Interviewer: What surface does this minibinder cover on its target, a bacterial Xaa-Pro dipeptidyl-peptidase-like domain-containing protein?

Designer: A patch made mostly of loops, where glycine-rich stretches lie alongside leucines, histidines and phenylalanines. Every structure and effect described here comes from a model's prediction of the interface, not from measurement.

Interviewer: The target sequence is: MKRSRLRIKTAIGNVETVVNDPGSQRRGLAFIAHPHPLHGGTLDNKVVQTLAQTCHDQGYVAVRPNFRGVGGSDGVYDGGIGETEDMLAVIEFVRGHYDLALPVLLAGFSFGAYVQHRVAQRIAVRKLILIGPAVNLYEFSCVPPATTIIHGETDELVPLAAAQAWAQACGTHIEIICGTGHFFHGKLAELKSAALAACHS

The 74-residue binder starts as: MRILRYLKGESLEFKFFFLHMFDYFFDENGDYDNISEEEARHFYRKMREFYREFRDNRVSSNIREDFRRLYEER

Backbone model:
């Protein structure tokens, strides 16, 4: 296993990115998006780390960029618009360093789910995994059939009913983790299991 | 979670800001279960002060460290 910290050059300057590479027999490339930069979100968020670990353990090259204006990434917060373009640039750069036949998996937590659902409208992906998508704070369009939502039953920020209504409107699978809220306190093992199942579905 | 009582009546934007920062601040310290009522009240007061200042003087920065400095002032 190889962990690298990169500065990927994009239109806004450098995008700080952590890559965890399983080294051989790679199943694909997984791009994991962190929550809101102005709410303290970074690539080190515990939900994002759990997703990255899960994808890596399943043979994915796990890629976690810091959004513009976060940590070592240049630029300033742009409401998900510029962040979408930056994710697309990171994907293009990373794909150029691996076998182009490797499929792309997208995952995002909260605000990161908003960004990744926008990315999924621009490129073909094997899977889209949306964790606690902030459907009550941002306007989400419908998503591709290969999408799984993972949501805490007692989510104190994004009510389960709101996530379920959006999932139903899109015909999208939603996996509910009982007894936990937006941050999956006490249930990160269950989150990991749901993410693992989503990787295979 | 006892901290949720302070969020009653707060805007959705503030709730998102507050709970993401709370999760970062206390979960990374590994002591979610030991926060006292006094500490919860202190965190809430400082977070409201920080949010007000942040919204008025918004800049790209290390927001976690900026809040930590404010929180550690008494």
């Amino acid at each position: 296993m190889k962990r690298s910290r990169l500065r990927i050059k994009t239109a806004i300057g450098n995008v700080e990115t952590v890559v965890n590479d399983p080294g051989s027999q790679r199943r694909g490339l997984a791009f994991i998006a962190h929550p809101h930069p102005l709410h303290g979100g970074t690539l080190d968020n515990k939900v994002v780390q759990t997703l990255a670990q899960t994808c890596h353990d399943q043979g994915y090259v796990a890629v976690r960029p810091n959004f513009r204006g976060v940590g070592g990434s240049d630029g300033v917060y742009d409401g998900g618009i510029g962040e979408t373009e930056d994710m697309l640039a990171v994907i293009e750069f990373v794909r150029g360093h691996y076998d182009l036949a490797l499929p792309v998996l997208l995952a995002g937590f909260s605000f990161g789910a908003y960004v990744q659902h926008r990315v999924a409208q621009r490129i073909a992906v094997r899977k889209l995994i949306l964790i606690g998508p902030a459907v009550n704070l941002y306007e989400f369009s419908c998503v591709p059939p290969a999408t799984t939502i993972i949501h805490g039953e007692t989510d104190e920020l994004v009510p389960l009913a709101a996530a379920q209504a959006w999932a139903q409107a899109c015909g999208t699978h939603i996996e509910i983790i009982c007894g936990t809220g937006h941050f999956f306190h006490g249930k990160l093992a269950e989150l990991k299991s749901a993410a693992l199942a989503a990787c295979h579905s | 979670m006892r901290i949720l009582r302070y969020l009653k009546g707060e805007s959705l934007e503030f709730k998102f800001f507050f709970l993401h920062m709370f999760d970062y601040f206390f979960d990374e310290n590994g002591d979610y279960d030991n926060i006292s009522e006094e500490e919860a009240r202190h965190f809430y007061r400082k977070m409201r002060e920080f949010y007000r200042e942040f919204r008025d003087n918004r800049v790209s920065s290390n927001i976690r460290e900026d809040f930590r400095r404010l929180y550690e002032e008494r």

Is the interaction with the target likely to be reinforced by F16I, in the binder's second helix?

Designer: No, likely undermined, and badly. F16 nestles among the target's A134, N136, L137, L157 and V158, a largely hydrophobic cluster. The mutant cannot be placed reliably on the target, so I can only infer that a shorter, branched side chain fails to replace the ring.

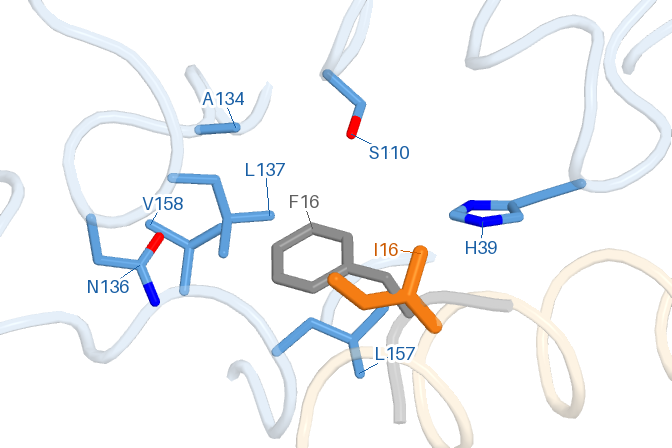
F16I, with the old side chain in gray, the new one in orange, and target residues including A134, L137, L157 and V158 in blue. Dashes in these pictures mark polar contacts in a single prediction; the text follows the consensus of the predictions, so the two can differ.

Interviewer: Is S61N, in a binder loop, harmful or helpful?

Designer: Helpful, the prediction says. Serine only grazes the target's G69. Asparagine lies against G69, V70 and G71, hydrogen bonds to the backbone of G71 and S73, and pairs its own backbone with that of G71. Binder I63 also reaches target G40. The longer amide seems well suited to this exposed backbone, and S61N joins the parent sequence.

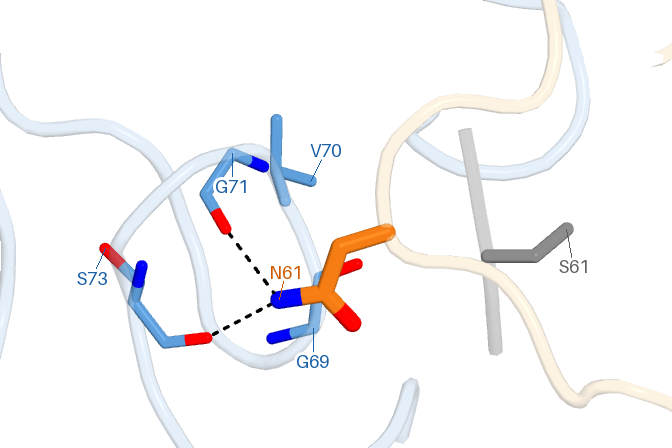
S61N beside target G69, V70, G71 and S73.

Interviewer: How would you describe the impact of L19F, in helix 2, on binding?

Designer: Strongly negative, by prediction. The ring meets the same target residues as leucine, E156, L157 and F183, but binder H20 loses target F109 and binder I63 loses G40. The extra bulk may shift how the binder sits.

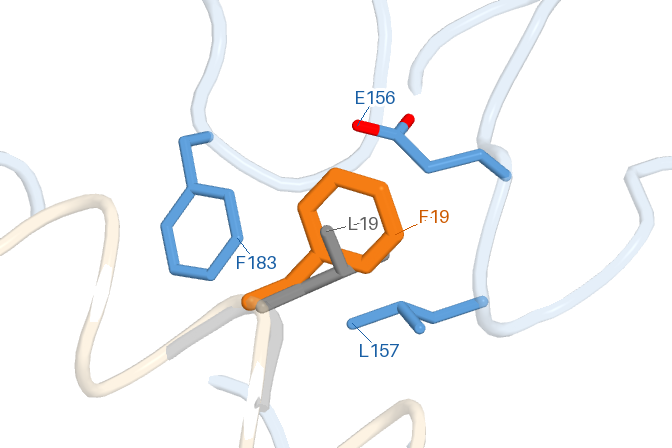
L19F with target E156, L157 and F183.

Interviewer: Would D23R in helix 2, with I63L in helix 4, be a gain or a loss for binding?

Designer: A predicted loss. Arginine keeps the aspartate's contact with target F183 and its hydrogen bond to H185, while L63 holds target L38 but lets go of G40. The binder's L19 and H20 also part from E156 and F109, respectively. Either edit could be responsible.

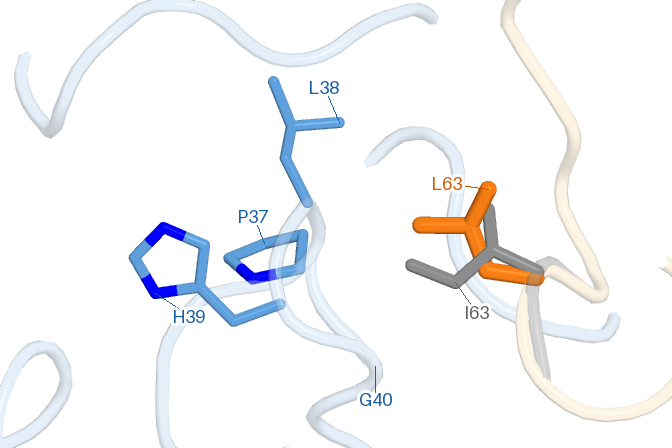
I63L near target P37, L38, H39 and G40.

Interviewer: Is L19G likely to reinforce the interaction?

Designer: No, it is expected to undermine it severely. Leucine rests on the target's E156, L157 and F183, whereas glycine hardly reaches the last two. Removing the side chain probably leaves a gap, and glycine may also loosen the helix.

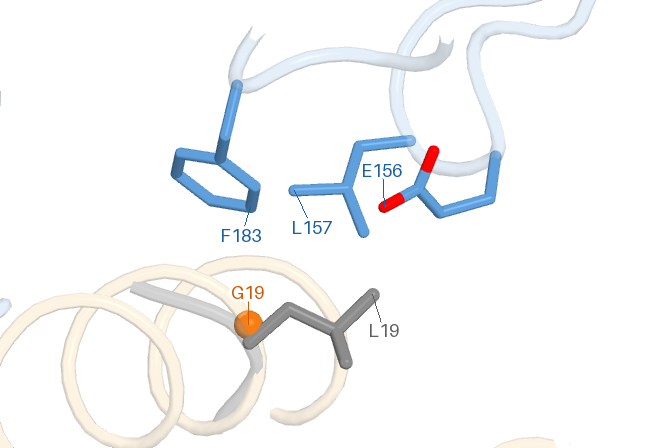
L19G facing target E156, L157 and F183.

Interviewer: Is F16M harmful or helpful?

Designer: Very harmful, apparently. In the model, methionine keeps the target's L137 and L157 and picks up H39, but gives up A134 and V158. Binder L12 also loses N136, and H20 loses F109. A flexible hydrophobic chain seems a poor substitute for a flat ring here.

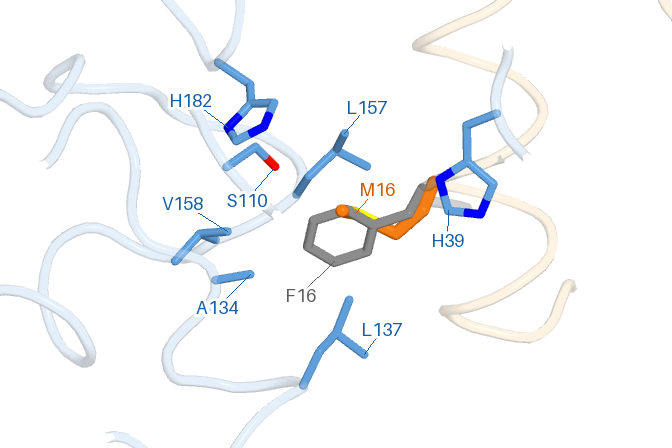
F16M among target H39, A134, L137, L157 and V158.

Interviewer: What is the impact of F16W together with M21T, both in helix 2?

Designer: Most likely very negative. In the parent sequence, F16 occupies the hydrophobic cluster and M21 leans on target H39. The mutant has no trustworthy predicted arrangement, so its contacts cannot tell us why, or which edit matters more.

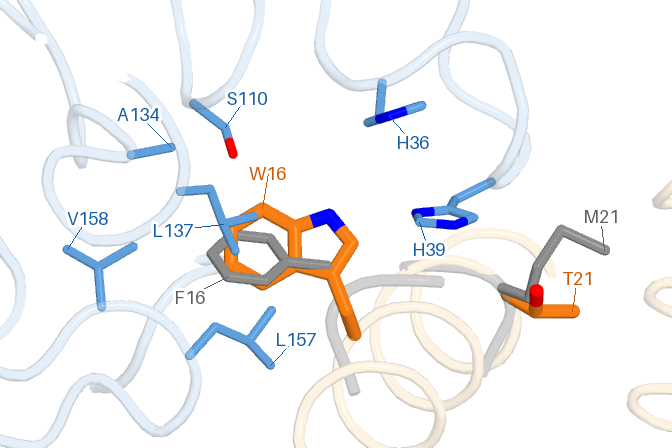
F16W and M21T with target residues including H39, L137, L157 and V158.

Interviewer: Would F16V plus the loop edit R58L be a gain or a loss?

Designer: A large computed loss. Like methionine, valine touches the target's H39, L137 and L157 but misses A134 and V158, and binder N61 loses its backbone pairing with G71. Position 58 has no lasting target contact before or after, so I suspect the small valine, though this mutant doesn't isolate it.

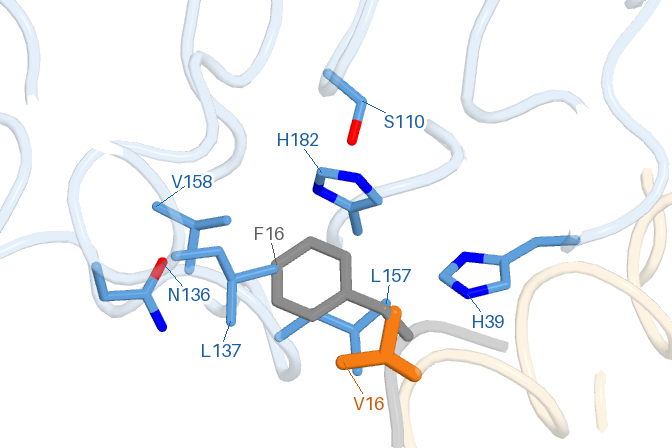
F16V near target H39, L137, L157 and V158.

Interviewer: Are F17N in helix 2 and R64H in helix 4 likely to reinforce the interaction?

Designer: No, the pair is predicted to undermine it greatly. F17 covers the target's L38 and H39, while asparagine retains only H39. Histidine preserves the arginine's hydrogen bond to the G40 backbone. Elsewhere, the binder's H20, M21 and N61 lose F109, H39 and V70, respectively. Uncovering L38 may contribute, but the edits can't be separated.

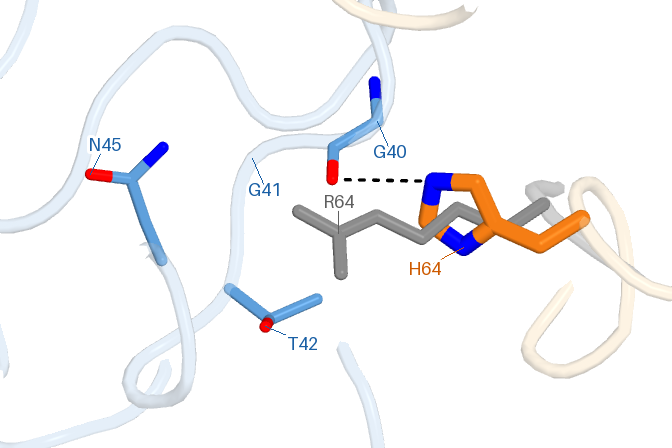
R64H beside target G40, G41, T42 and N45.

Interviewer: Are the loop edits R58I and N61L harmful or helpful together?

Designer: Harmful, according to the model. Position 58 still makes no consistent contact. Leucine at 61 touches only target G69, without the hydrogen bonds to G71 and S73, and binder I63 slips off G40. That fits a need for a polar group here, since leucine's side chain cannot hydrogen bond.

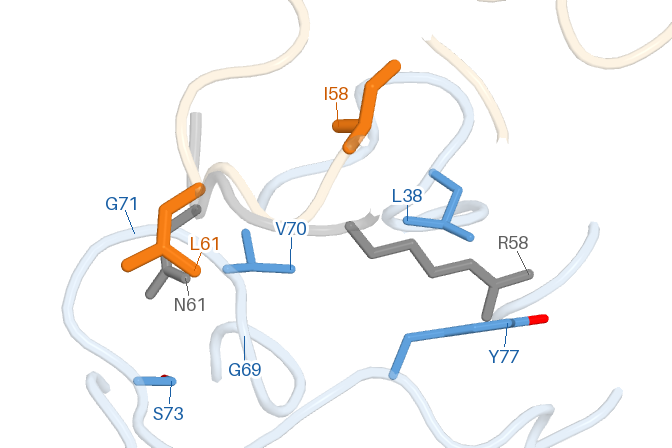
N61L and R58I with target residues including G69, V70, G71 and S73.

Interviewer: How would you describe the impact of E13A and F16W, both in helix 2?

Designer: Sharply negative, as modelled. Alanine drops the glutamate's faint contact with target H39. Tryptophan keeps the phenylalanine's partners and even hydrogen bonds to H39, but binder L12 comes away from N136 and L137, and H20 from F109. The larger ring may displace its neighbours, although tryptophan hasn't appeared as a lone edit.

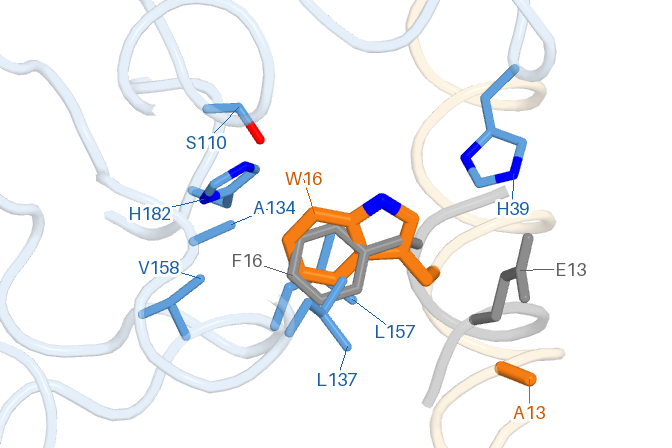
F16W and E13A near target H39, A134, L137, L157 and V158.

Interviewer: Would R64K be a gain or a loss for binding to the target?

Designer: An expected loss. Lysine, like arginine, sits against target G40 and hydrogen bonds to its backbone, so the local contacts don't explain it. The visible differences lie elsewhere: binder H20 loses F109, and N61 loses V70.

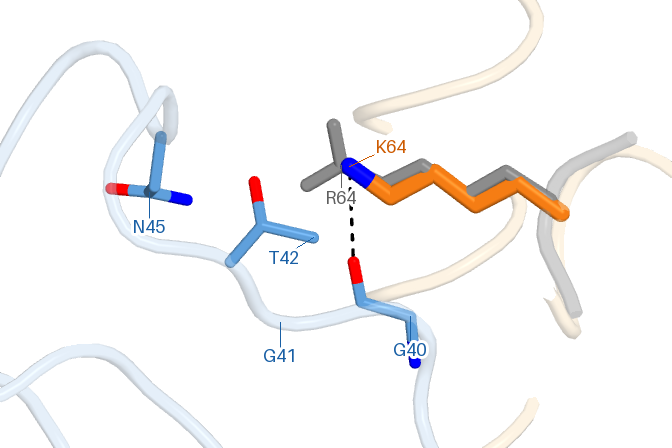
R64K next to target G40, G41, T42 and N45.

Interviewer: Is the interaction likely to be reinforced by F16Y with F54Y, in helix 3?

Designer: No, it is predicted to stay about as it is. Y16 remains in the cluster, losing target V158 but adding H39 and a hydrogen bond to N136. Y54 rests on target L38 as phenylalanine does, and binder L19 loses E156. Tyrosine's similar ring probably explains the tolerance. Neither edit is carried forward.

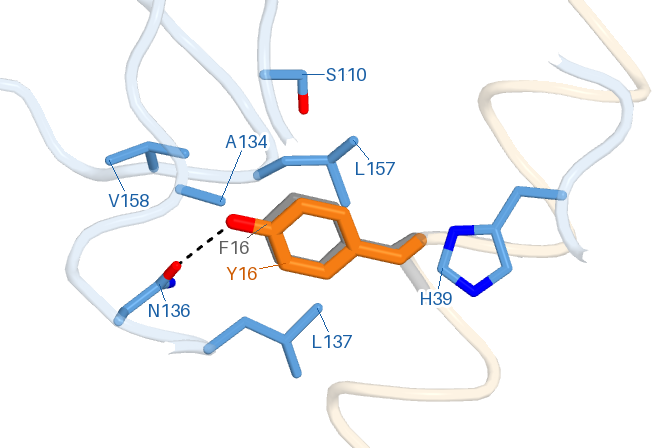
F16Y among target H39, A134, N136, L137, L157 and V158.

Interviewer: Is H20V, in helix 2, harmful or helpful when paired with N61D?

Designer: Very harmful, it appears. H20 normally fits against the target's P35, H39, F109 and F183, while N61 bonds to the G71 loop. The model finds no dependable placement for this mutant. Valine removes a ring and aspartate removes a side-chain hydrogen bond donor, so either could plausibly do damage.

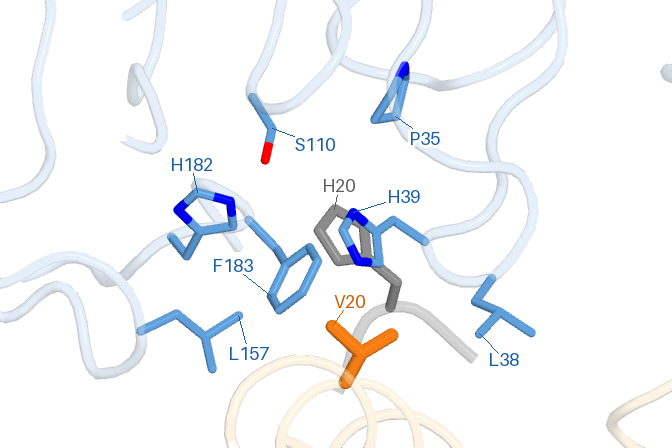
H20V with target residues including P35, H39 and F183.

Interviewer: What impact does L4V, in helix 1, have together with F17H?

Designer: Negligible, most likely. In the prediction, valine gives up the leucine's contact with target E156. H17 stays against H39 and trades hydrophobic contact with L38 for a hydrogen bond to its backbone, while binder M21 loses H39. The new bond may offset the losses. The parent sequence is unchanged.

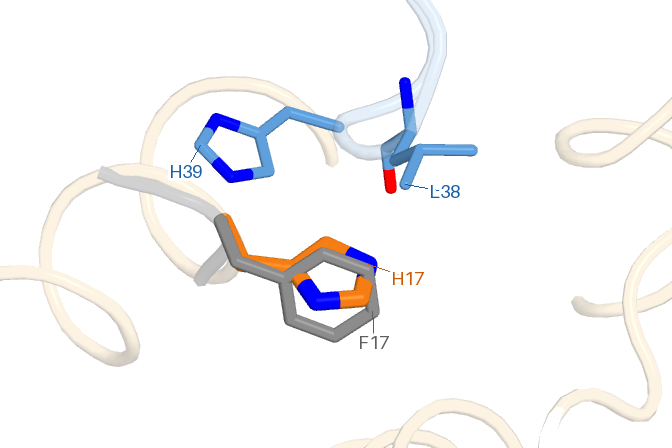
F17H beside target L38 and H39.

Interviewer: Would K15R, in helix 2, plus F54Q be a gain or a loss?

Designer: A predicted gain, though the contacts don't explain it well. Lysine skims target L157, and arginine skims both L157 and E156. Glutamine has less contact with target L38 than phenylalanine does, and binder L19 loses E156. Arginine might benefit from the nearby negative charge, but neither edit can be credited alone. Both enter the parent sequence.

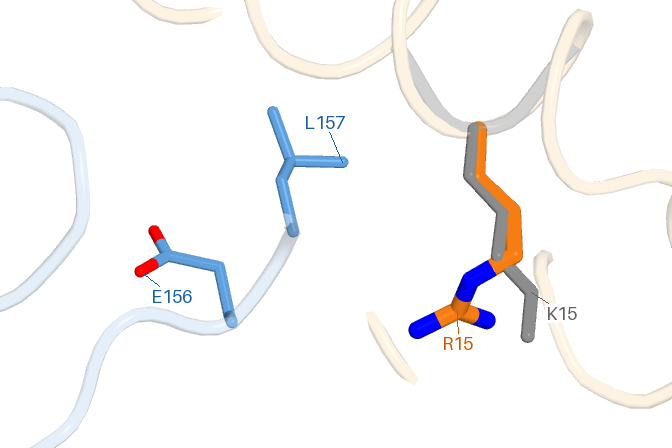
K15R near target E156 and L157.

Interviewer: Which design comes out best overall?

Designer: The one carrying K15R, F54Q and S61N, which has a confidently modelled interface and is predicted to bind better than the start. Its sequence is: MRILRYLKGESLEFRFFFLHMFDYFFDENGDYDNISEEEARHFYRKMREFYREQRDNRVSNNIREDFRRLYEER

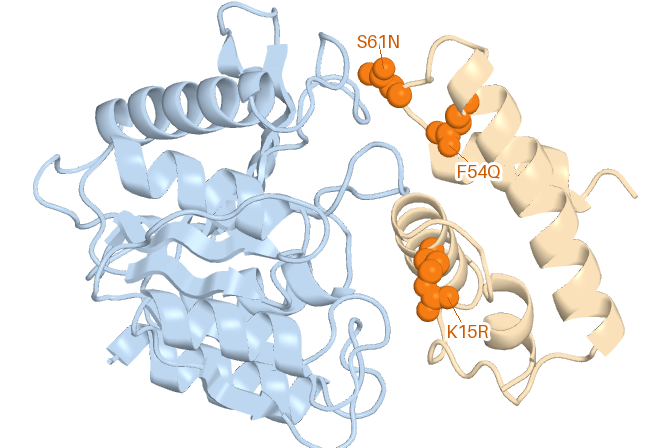
The whole final complex, with the target in pale blue, the binder in pale orange, and side chains that differ from the start as orange spheres.

Interviewer: So what does this target want from a binder?

Designer: The predictions favor a closely fitted helix 2. Binder position 16 suits phenylalanine, or apparently tyrosine, against the target's L137 and L157. Position 19 prefers leucine to either phenylalanine or glycine. H20 seems worth keeping against target P35, H39, F109 and F183, and position 17 accommodates a ring, phenylalanine or histidine, beside L38 and H39.

They also favor hydrogen bonds to the target's glycine-rich loops, with asparagine at binder position 61 reaching G71 and S73, and arginine at 64 reaching G40, supported by I63. R15 and Q54 are favored as a pair. The things to avoid are aliphatic or oversized side chains at 16, a change of bulk in either direction at 19, lysine at 64 and, judging from paired edits, replacing the histidine at 20 or the amide at 61.